# An antibody Fv against O-spanin

The target was O-spanin from Caudoviricetes.

Target sequence: MVLPPEEHKQPPLPVLPKPQPVRTETVKWQVVQVNGESLFAVTAQGYEALARNLAETIRWAKEASWQLDFYRETRQSAETQGDKK

Starting Fv, each chain numbered sequentially: VH: EVQLVESGGGLVQPGGSLRLSCAASGFTFSNYYMHWVRQAPGKGLEWVGAIFPFSGYTNYADSVKGRFTISADTSKNTAYLQMNSLRAEDTAVYYCARGGFFPLFDGFSYWGQGTLVTVSS VL: DIQMTQSPSSLSASVGDRVTITCRASQVISLLLAWYQQKPGKAPKLLIYAADFLQSGVPSRFSGSGSGTDFTLTISSLQPEDFATYYCQQHYGYPYTFGQGTKVEIK

Co-folded model of the target and the binder:
Amino acid sequence: MVLPPEEHKQPPLPVLPKPQPVRTETVKWQVVQVNGESLFAVTAQGYEALARNLAETIRWAKEASWQLDFYRETRQSAETQGDKK
Amino acid sequence: EVQLVESGGGLVQPGGSLRLSCAASGFTFSNYYMHWVRQAPGKGLEWVGAIFPFSGYTNYADSVKGRFTISADTSKNTAYLQMNSLRAEDTAVYYCARGGFFPLFDGFSYWGQGTLVTVSS
Amino acid sequence: DIQMTQSPSSLSASVGDRVTITCRASQVISLLLAWYQQKPGKAPKLLIYAADFLQSGVPSRFSGSGSGTDFTLTISSLQPEDFATYYCQQHYGYPYTFGQGTKVEIK
């Protein structure tokens, strides 16, 4: 009979809240022809909305990356303390 | 080389009018938001308004709405601030500044030297 | 309107000190915050944009951090040329607004 590996006595990892959700603004696009080329166009307000959407996406990624770094550092500390077997 | 040069500042009486100019060079003027920012003597910075020169799309601070008008002449690479119904609290150094190509990310990376507007009896 | 509150309003520090200035927005502004340096009689100079991106030509001792509502400008080793007033600015929504400024003086 093979027993499961003995679990290390490590403190449980904290559960950080998820970063605030990304909520995007609606962007209205239109197709315009300029010198025989099709372009996808937005108004100035649409361009600003795109910028805010991008900022929110980047914000979420940075906060998630910070939380990932936190978990990686906490894991490494627990492994150093619980080095048994 | 990006350059912004303000002109048109001076002394004006309350209730008067003044037009400031911001002559731009070294970039495709119509593609960048242009901003006006003012600073009263010994005080902090206050955003006045912006224009996207290609479209003429504008926004204003509440403190100047209805009294100030921002415009641009793309053939002269120049933005304007028309100031009407001036008040003593409008006394400030007025700067023009260029926003980034992507209007909300880049901050105001280029500024003019400023032009002083004094509103006094 | 989005209110921007800087802290402290002024500080004195020695050359070589680490200096930290904070900026708090009255509502979420994502990462759409810039930091400016202004010396007397001069126009403001952009230091940091989009919360933590260093503007070209700005010394690496300047750094930014934060997102959402709480932001920090750090000068890792204060130099004599860093005497100035520092402003944060949000450009998430109109009207754009500046913090009240932080004056940095060397002892």

Every structure and effect on binding described here came from computational prediction, not from measurement.

## The CDR loops and the target helix

Step 1 tried VH F52→L + VH P103→G + VL L31→Y. VH F52 had grazed target A44, VH P103 had rested on target Y47, and VL L31 had lain against target A55, I58 and R59. Introduced into the binder, these replacements gave a predicted affinity that was severely compromised. No reliable binding mode emerged. Glycine may have loosened a loop that proline held in shape, but any of the three could have been responsible.

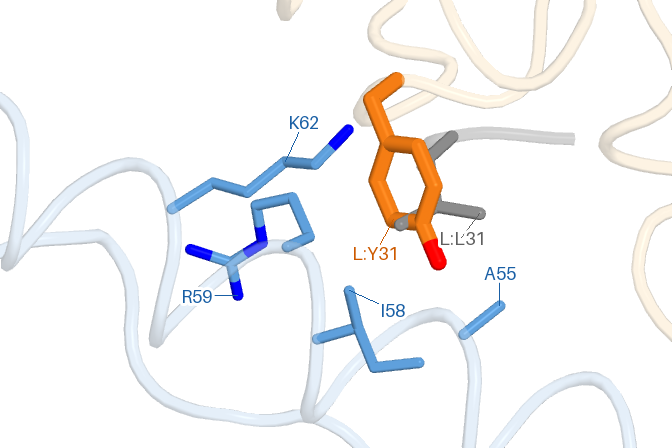
VL L31→Y beside target A55, I58, R59 and K62, with the old side chain gray, the new one orange and the target's residues blue. Each close-up shows one of several predicted models, with close polar atoms joined by dashes; the discussion ignores those that don't recur across predictions.

Step 2 made VH Y33→R + VL L32→Q. The tyrosine had hydrogen-bonded to target E48 and packed against it, while the leucine had touched target R52 and A55. Summary for this pair: a large predicted setback. The complex could not be placed with confidence. Arginine complements glutamate in charge, but giving up a ring and a nonpolar neighbour of the helix may have cost more.

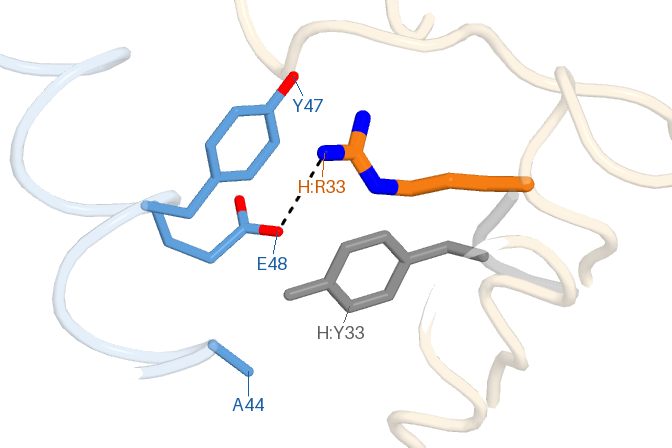
VH Y33→R near target A44, Y47 and E48.

Step 3 combined VH S55→A + VH F102→H + VL L31→Y. VH S55 had no lasting contact, VH F102 had covered target Y47, A51 and L54, and VL L31 had met target A55, I58 and R59. Flag on this set: a possible no-op for predicted affinity, so the parent sequence stayed. The histidine only brushed target Y47 and A51, and nearby CDR-H3 contacts were redistributed. The tyrosine kept all of leucine's partners, which suggested that the VH replacements mattered more in step 1.

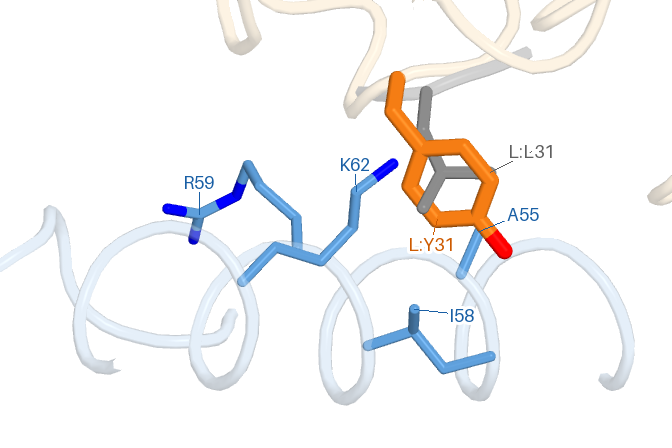
VL L31→Y with target A55, I58, R59 and K62.

Step 4 tested VH Y57→S + VL Y94→K. Both tyrosines had packed on target E48 and hydrogen-bonded to it, and VH Y57 had also reached target A44 and Q45. With this pair, the binder was predicted to bind less tightly. Its position became uncertain. Serine was probably too short to stand in for tyrosine, and flexible lysine offered no ring to pack on the glutamate.

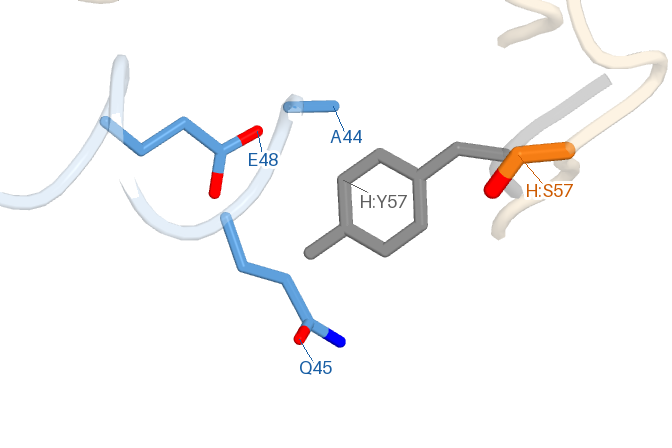
VH Y57→S next to target A44, Q45 and E48.

## CDR-H3 and its neighbours

Step 5 brought in VH F101→W + VH F102→K + VL Y92→W. The backbone of VH F101 had hydrogen-bonded to target Y47, VH F102 had packed on target Y47, A51 and L54, and VL Y92 had leaned on target R52. Once introduced, the trio gave an improved predicted affinity and became the parent sequence. Both new VH residues merely skimmed target Y47, and VL L31 lost target A55, but VL W92 spanned target R52 and E56. Its broader ring may have outweighed those losses, though it was not tested alone.

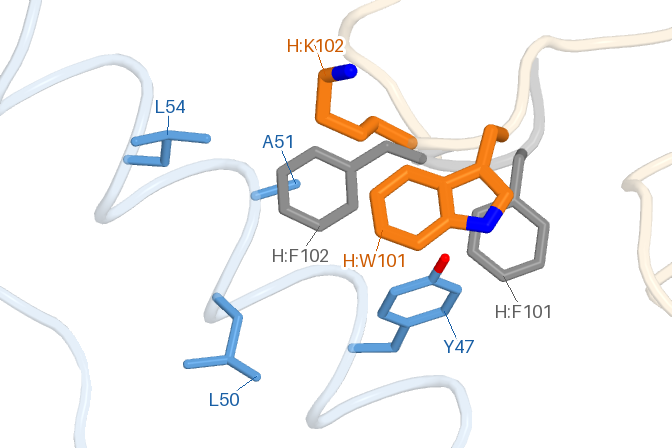
VH F101→W + VH F102→K near target Y47, L50, A51 and L54.

Step 6 applied VH Y33→F + VH Y57→N + VL S30→G. Both tyrosines had hydrogen-bonded to target E48, and the serine to target E56 and the backbone of A55. Summary for the three: a major setback in modelled binding. No dependable arrangement was found. Each replacement removed a hydroxyl, so the likely cause was lost hydrogen bonding at several places at once.

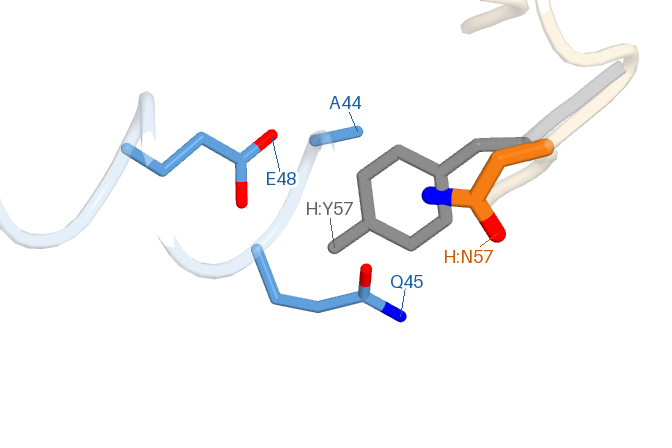
VH Y57→N, laid onto the parent's pose, with target A44, Q45 and E48.

Step 7 paired VH D106→P + VL L31→Y. The aspartate had made no steady contact, and the leucine had rested on target I58 and R59. Flag on this pair: a possible large loss of predicted affinity. The Fv found no well-defined position. Since the tyrosine had been tolerated in step 3, suspicion fell on proline, which can distort a loop without touching the target.

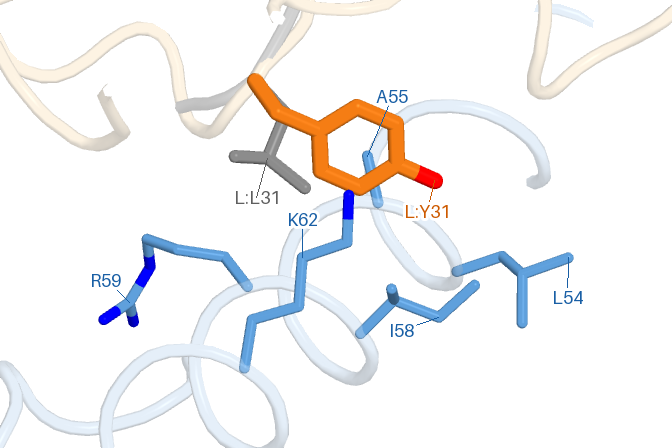
VL L31→Y among target L54, A55, I58, R59 and K62.

Step 8 made VH Y33→L + VH L104→I. The tyrosine had bonded to target E48, and the leucine had packed on target E48 and A51. With these replacements, the binder was expected to bind far less tightly. There was no trustworthy complex to inspect. Leucine cannot supply tyrosine's hydrogen bond, and isoleucine, branching nearer the backbone, may also have fitted poorly.

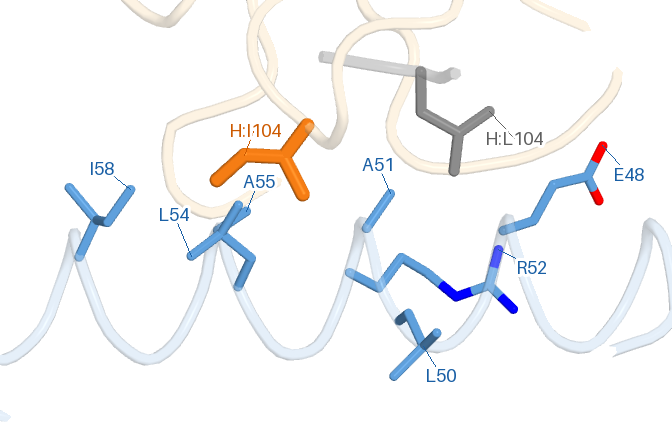
VH L104→I, laid onto the parent's pose, near target E48, A51, R52 and A55.

## The VL contacts and the tip of CDR-H3

Step 9 tried VL S30→T + VL F53→N. The serine had hydrogen-bonded to target E56 and the backbone of A55, while the phenylalanine had grazed target K62. Introduced together, they compromised the predicted affinity. Threonine packed on target A55, E56 and R59 but made neither hydrogen bond, asparagine had no steady partner, and VL W92 lost target E56. Threonine's extra methyl may have turned its hydroxyl out of position.

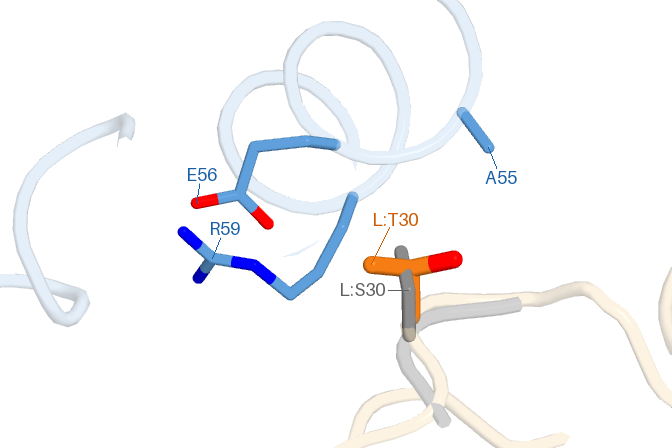
VL S30→T beside target A55, E56 and R59.

Step 10 tested VH P103→V + VL Y94→H. The proline had sat against target Y47, and the tyrosine had packed on and bonded to target E48. Summary for this pair: a neutral change in predicted binding, not carried forward. Valine kept the contact with target Y47, while histidine scarcely reached target E48. That glutamate could apparently spare its VL partner while both VH tyrosines remained.

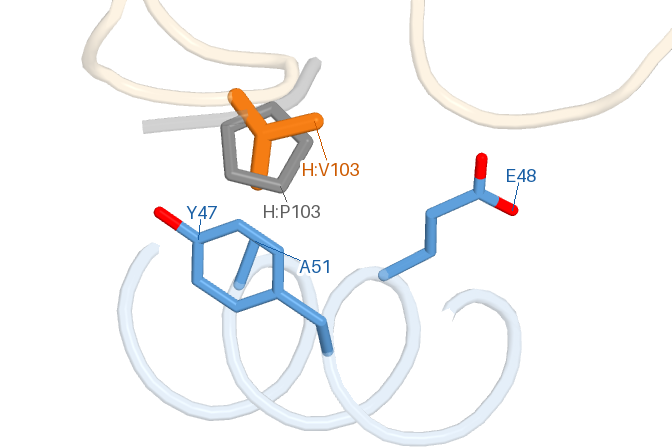
VH P103→V with target Y47, E48 and A51.

Step 11 combined VL L32→V + VL D52→W + VL W92→Q. The leucine had touched target A55, the aspartate had formed a salt bridge with target K62, and the tryptophan had covered target R52 and E56. Flag on this set: a possible steep fall in computed affinity. No convincing binding mode remained. Removing a charge pair while shrinking two packing side chains probably left VL with too little grip.

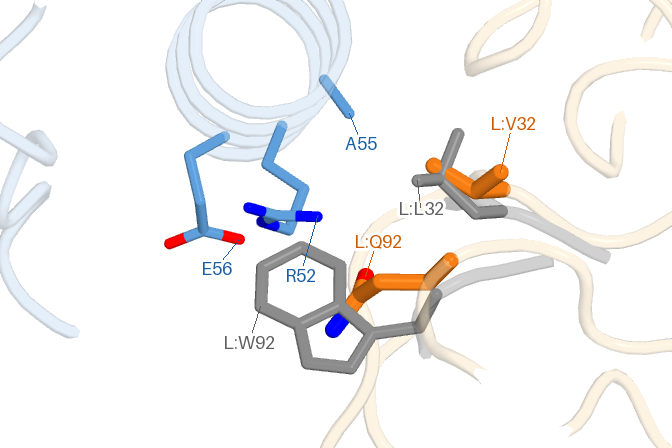
VL W92→Q + VL L32→V, laid onto the parent's pose, near target R52, A55 and E56.

## The helix face from target Y47 to K62

Step 12 made VH F105→L + VL V28→R. The phenylalanine had packed on target A55 and I58, and the valine had no regular partner. With this pair, the binder was predicted to bind more tightly, and it became the parent sequence. Leucine settled on target L54 and A55. Arginine reached target Q20, although it lay near the like charge of target R59. VH L104 also gained target Y47, and VL S30 bonded to the backbone of target E56. The smaller leucine may have let the helix seat better, but arginine could share the credit.

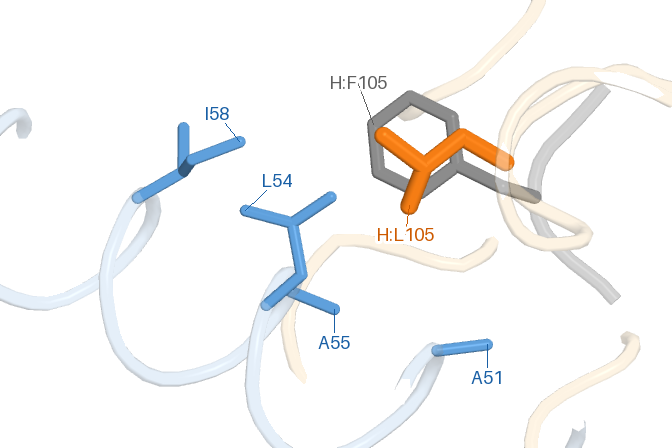
VH F105→L against target A51, L54, A55 and I58.

Step 13 applied VH P103→I + VH L105→Y. In this parent sequence, the proline had touched target L54, and the leucine target L54 and A55. Introduced into the binder, they gave a badly compromised predicted affinity. Isoleucine packed on target Y47, L50 and A51, but the new tyrosine held no contact. The Fv shifted, VH Y57 lost target E48, and VH Y33 stopped packing on it. Since phenylalanine had fitted at VH 105, tyrosine's added hydroxyl may have been unwelcome on this nonpolar patch.

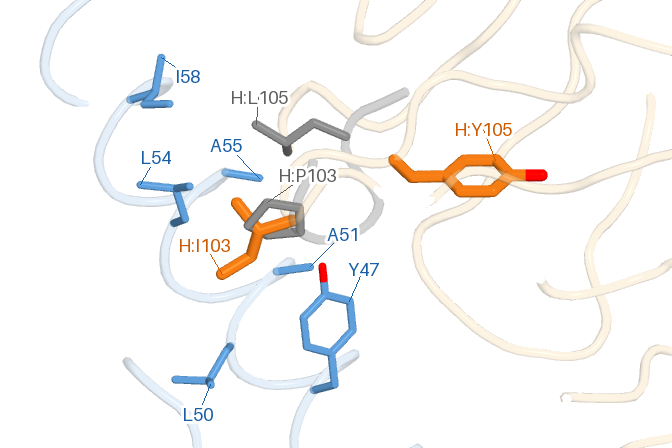
VH P103→I + VH L105→Y near target Y47, L50, A51, L54 and A55.

Step 14 tried VH P103→F + VL L31→I. The proline had rested on target L54, and the leucine on target I58, R59 and K62. Summary for this pair: a predicted improvement, adopted as the parent sequence. Phenylalanine bridged target Y47 and L54, and isoleucine packed on target A55, I58 and R59, while VL S67 lost a contact with target W66. Fuller coverage of the nonpolar helix face was a plausible reason, with either replacement contributing.

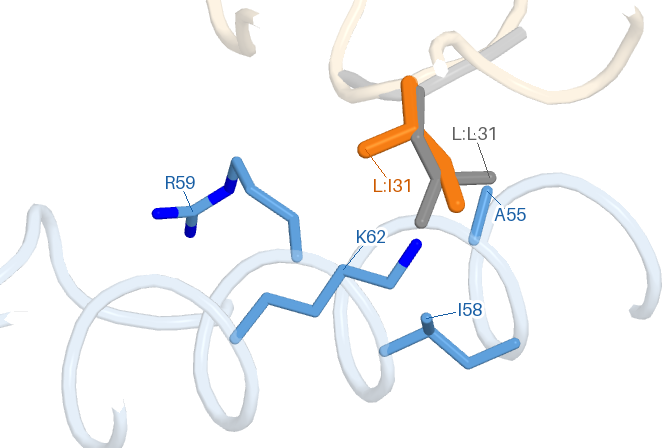
VL L31→I with target A55, I58, R59 and K62.

Step 15 paired VH F103→V + VL F53→R. The VH ring had packed on target Y47 and L54, and the VL ring had just brushed target K62. Flag on these replacements: a possible heavy loss of modelled affinity. The Fv bound in a different orientation, with valine on target W66 and arginine bonded to target T74. Valine had been tolerated in step 10, so the arginine, perhaps repelled by target K62, may have added to the loss of the VH ring.

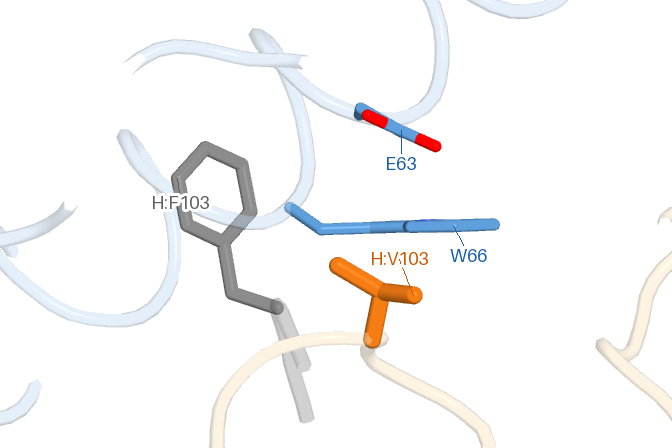
VH F103→V, with the parent laid onto the variant's pose, near target E63 and W66.

## The centre and the two ends of the interface

Step 16 tested VH L105→Y + VL A50→D. The leucine had packed on target L54 and A55, and the alanine had lightly touched target K62. With this pair, the binder was predicted to bind much less tightly. Aspartate formed no salt bridge, and tyrosine again lacked a steady contact. Despite small gains by VL S30 and VL W92, the same contacts with target E48 vanished as in step 13. That repetition pointed to the shared tyrosine.

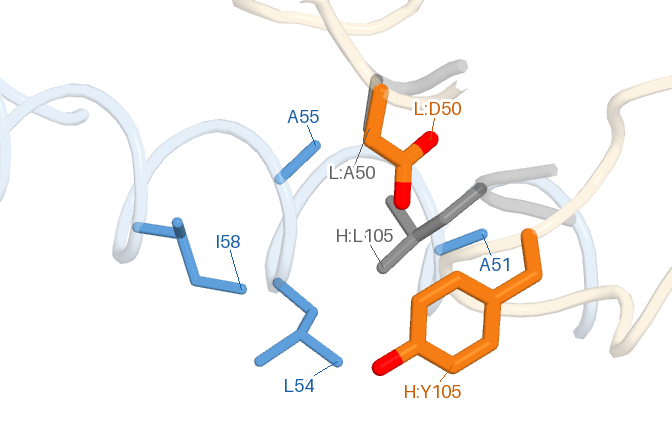
VH L105→Y + VL A50→D near target A51, L54, A55 and I58.

Step 17 made VH Y57→I + VH F103→L. The tyrosine had packed on target A44, Q45 and E48 and bonded to the last, while the phenylalanine had covered target Y47 and L54. Introduced together, they lowered the predicted affinity. Leucine kept both of the phenylalanine's partners, whereas isoleucine only grazed target A44. The missing tyrosine was therefore the likelier cause.

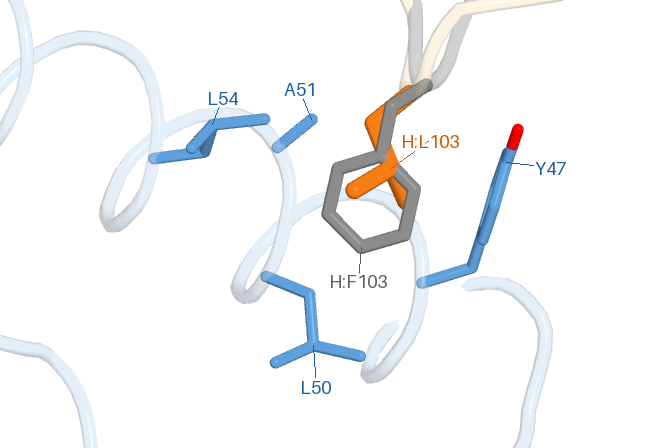
VH F103→L beside target Y47, L50, A51 and L54.

Step 18 combined VL I31→E + VL Y94→H. The isoleucine had lain on target A55, I58 and R59, and the tyrosine had packed on and bonded to target E48. Summary for this pair: a large setback in predicted binding. Histidine kept the hydrogen bond. Glutamate left target A55 but formed a salt bridge with target K62. As the histidine had been tolerated in step 10, a charge beside nonpolar target I58 probably cost more than that bridge returned.

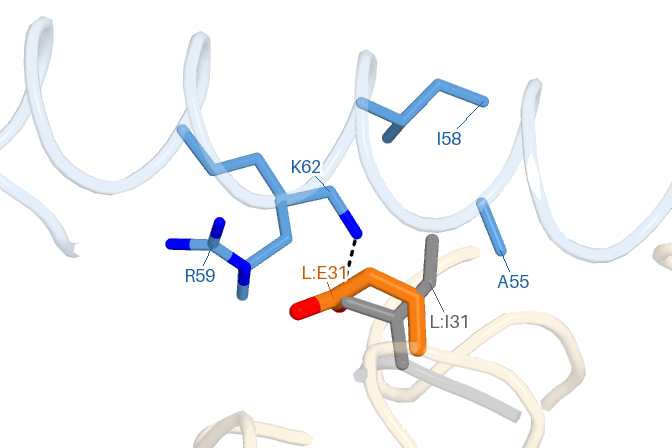
VL I31→E with target A55, I58, R59 and K62.

## The interface as a whole

The best design was that of step 14, carrying VH F101→W + VH F102→K + VH P103→F + VH F105→L + VL V28→R + VL L31→I + VL Y92→W. Its predicted binding was far better than the starting design's, with moderate confidence in the modelled interface.

Final sequence: VH: EVQLVESGGGLVQPGGSLRLSCAASGFTFSNYYMHWVRQAPGKGLEWVGAIFPFSGYTNYADSVKGRFTISADTSKNTAYLQMNSLRAEDTAVYYCARGGWKFLLDGFSYWGQGTLVTVSS VL: DIQMTQSPSSLSASVGDRVTITCRASQRISILLAWYQQKPGKAPKLLIYAADFLQSGVPSRFSGSGSGTDFTLTISSLQPEDFATYYCQQHWGYPYTFGQGTKVEIK

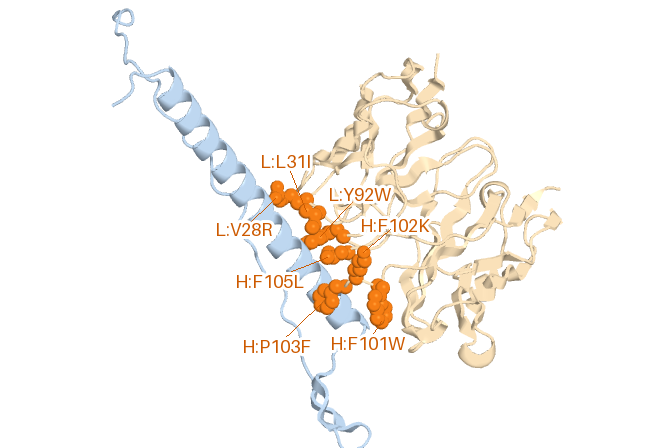
The final complex, with the target pale blue, the binder pale orange and the side chains that differ from the start as orange spheres.

The predictions favored nonpolar packing along the target helix, held by polar contacts on either side. Target E48 was best served by tyrosines at VH 33 and VH 57, supplying both rings and hydroxyls, while VL 94 could accept histidine. The face formed by target Y47, A51, L54, A55 and I58 suited phenylalanine at VH 103, leucines at VH 104, VH 105 and VL 32, and isoleucine at VL 31. Tryptophan at VL 92 covered target R52 and E56, serine at VL 30 bonded to target A55 and E56, and aspartate at VL 52 paired with target K62. Framework VL S67 bonded to target E63 but was never varied.

The predictions disfavored removing either VH tyrosine from target E48, placing tyrosine at VH 105, putting proline at VH 106, and trading nonpolar packing at VL 31 for a charge. Because replacements always came in groups, these preferences remained inferences, firmest where a pattern recurred.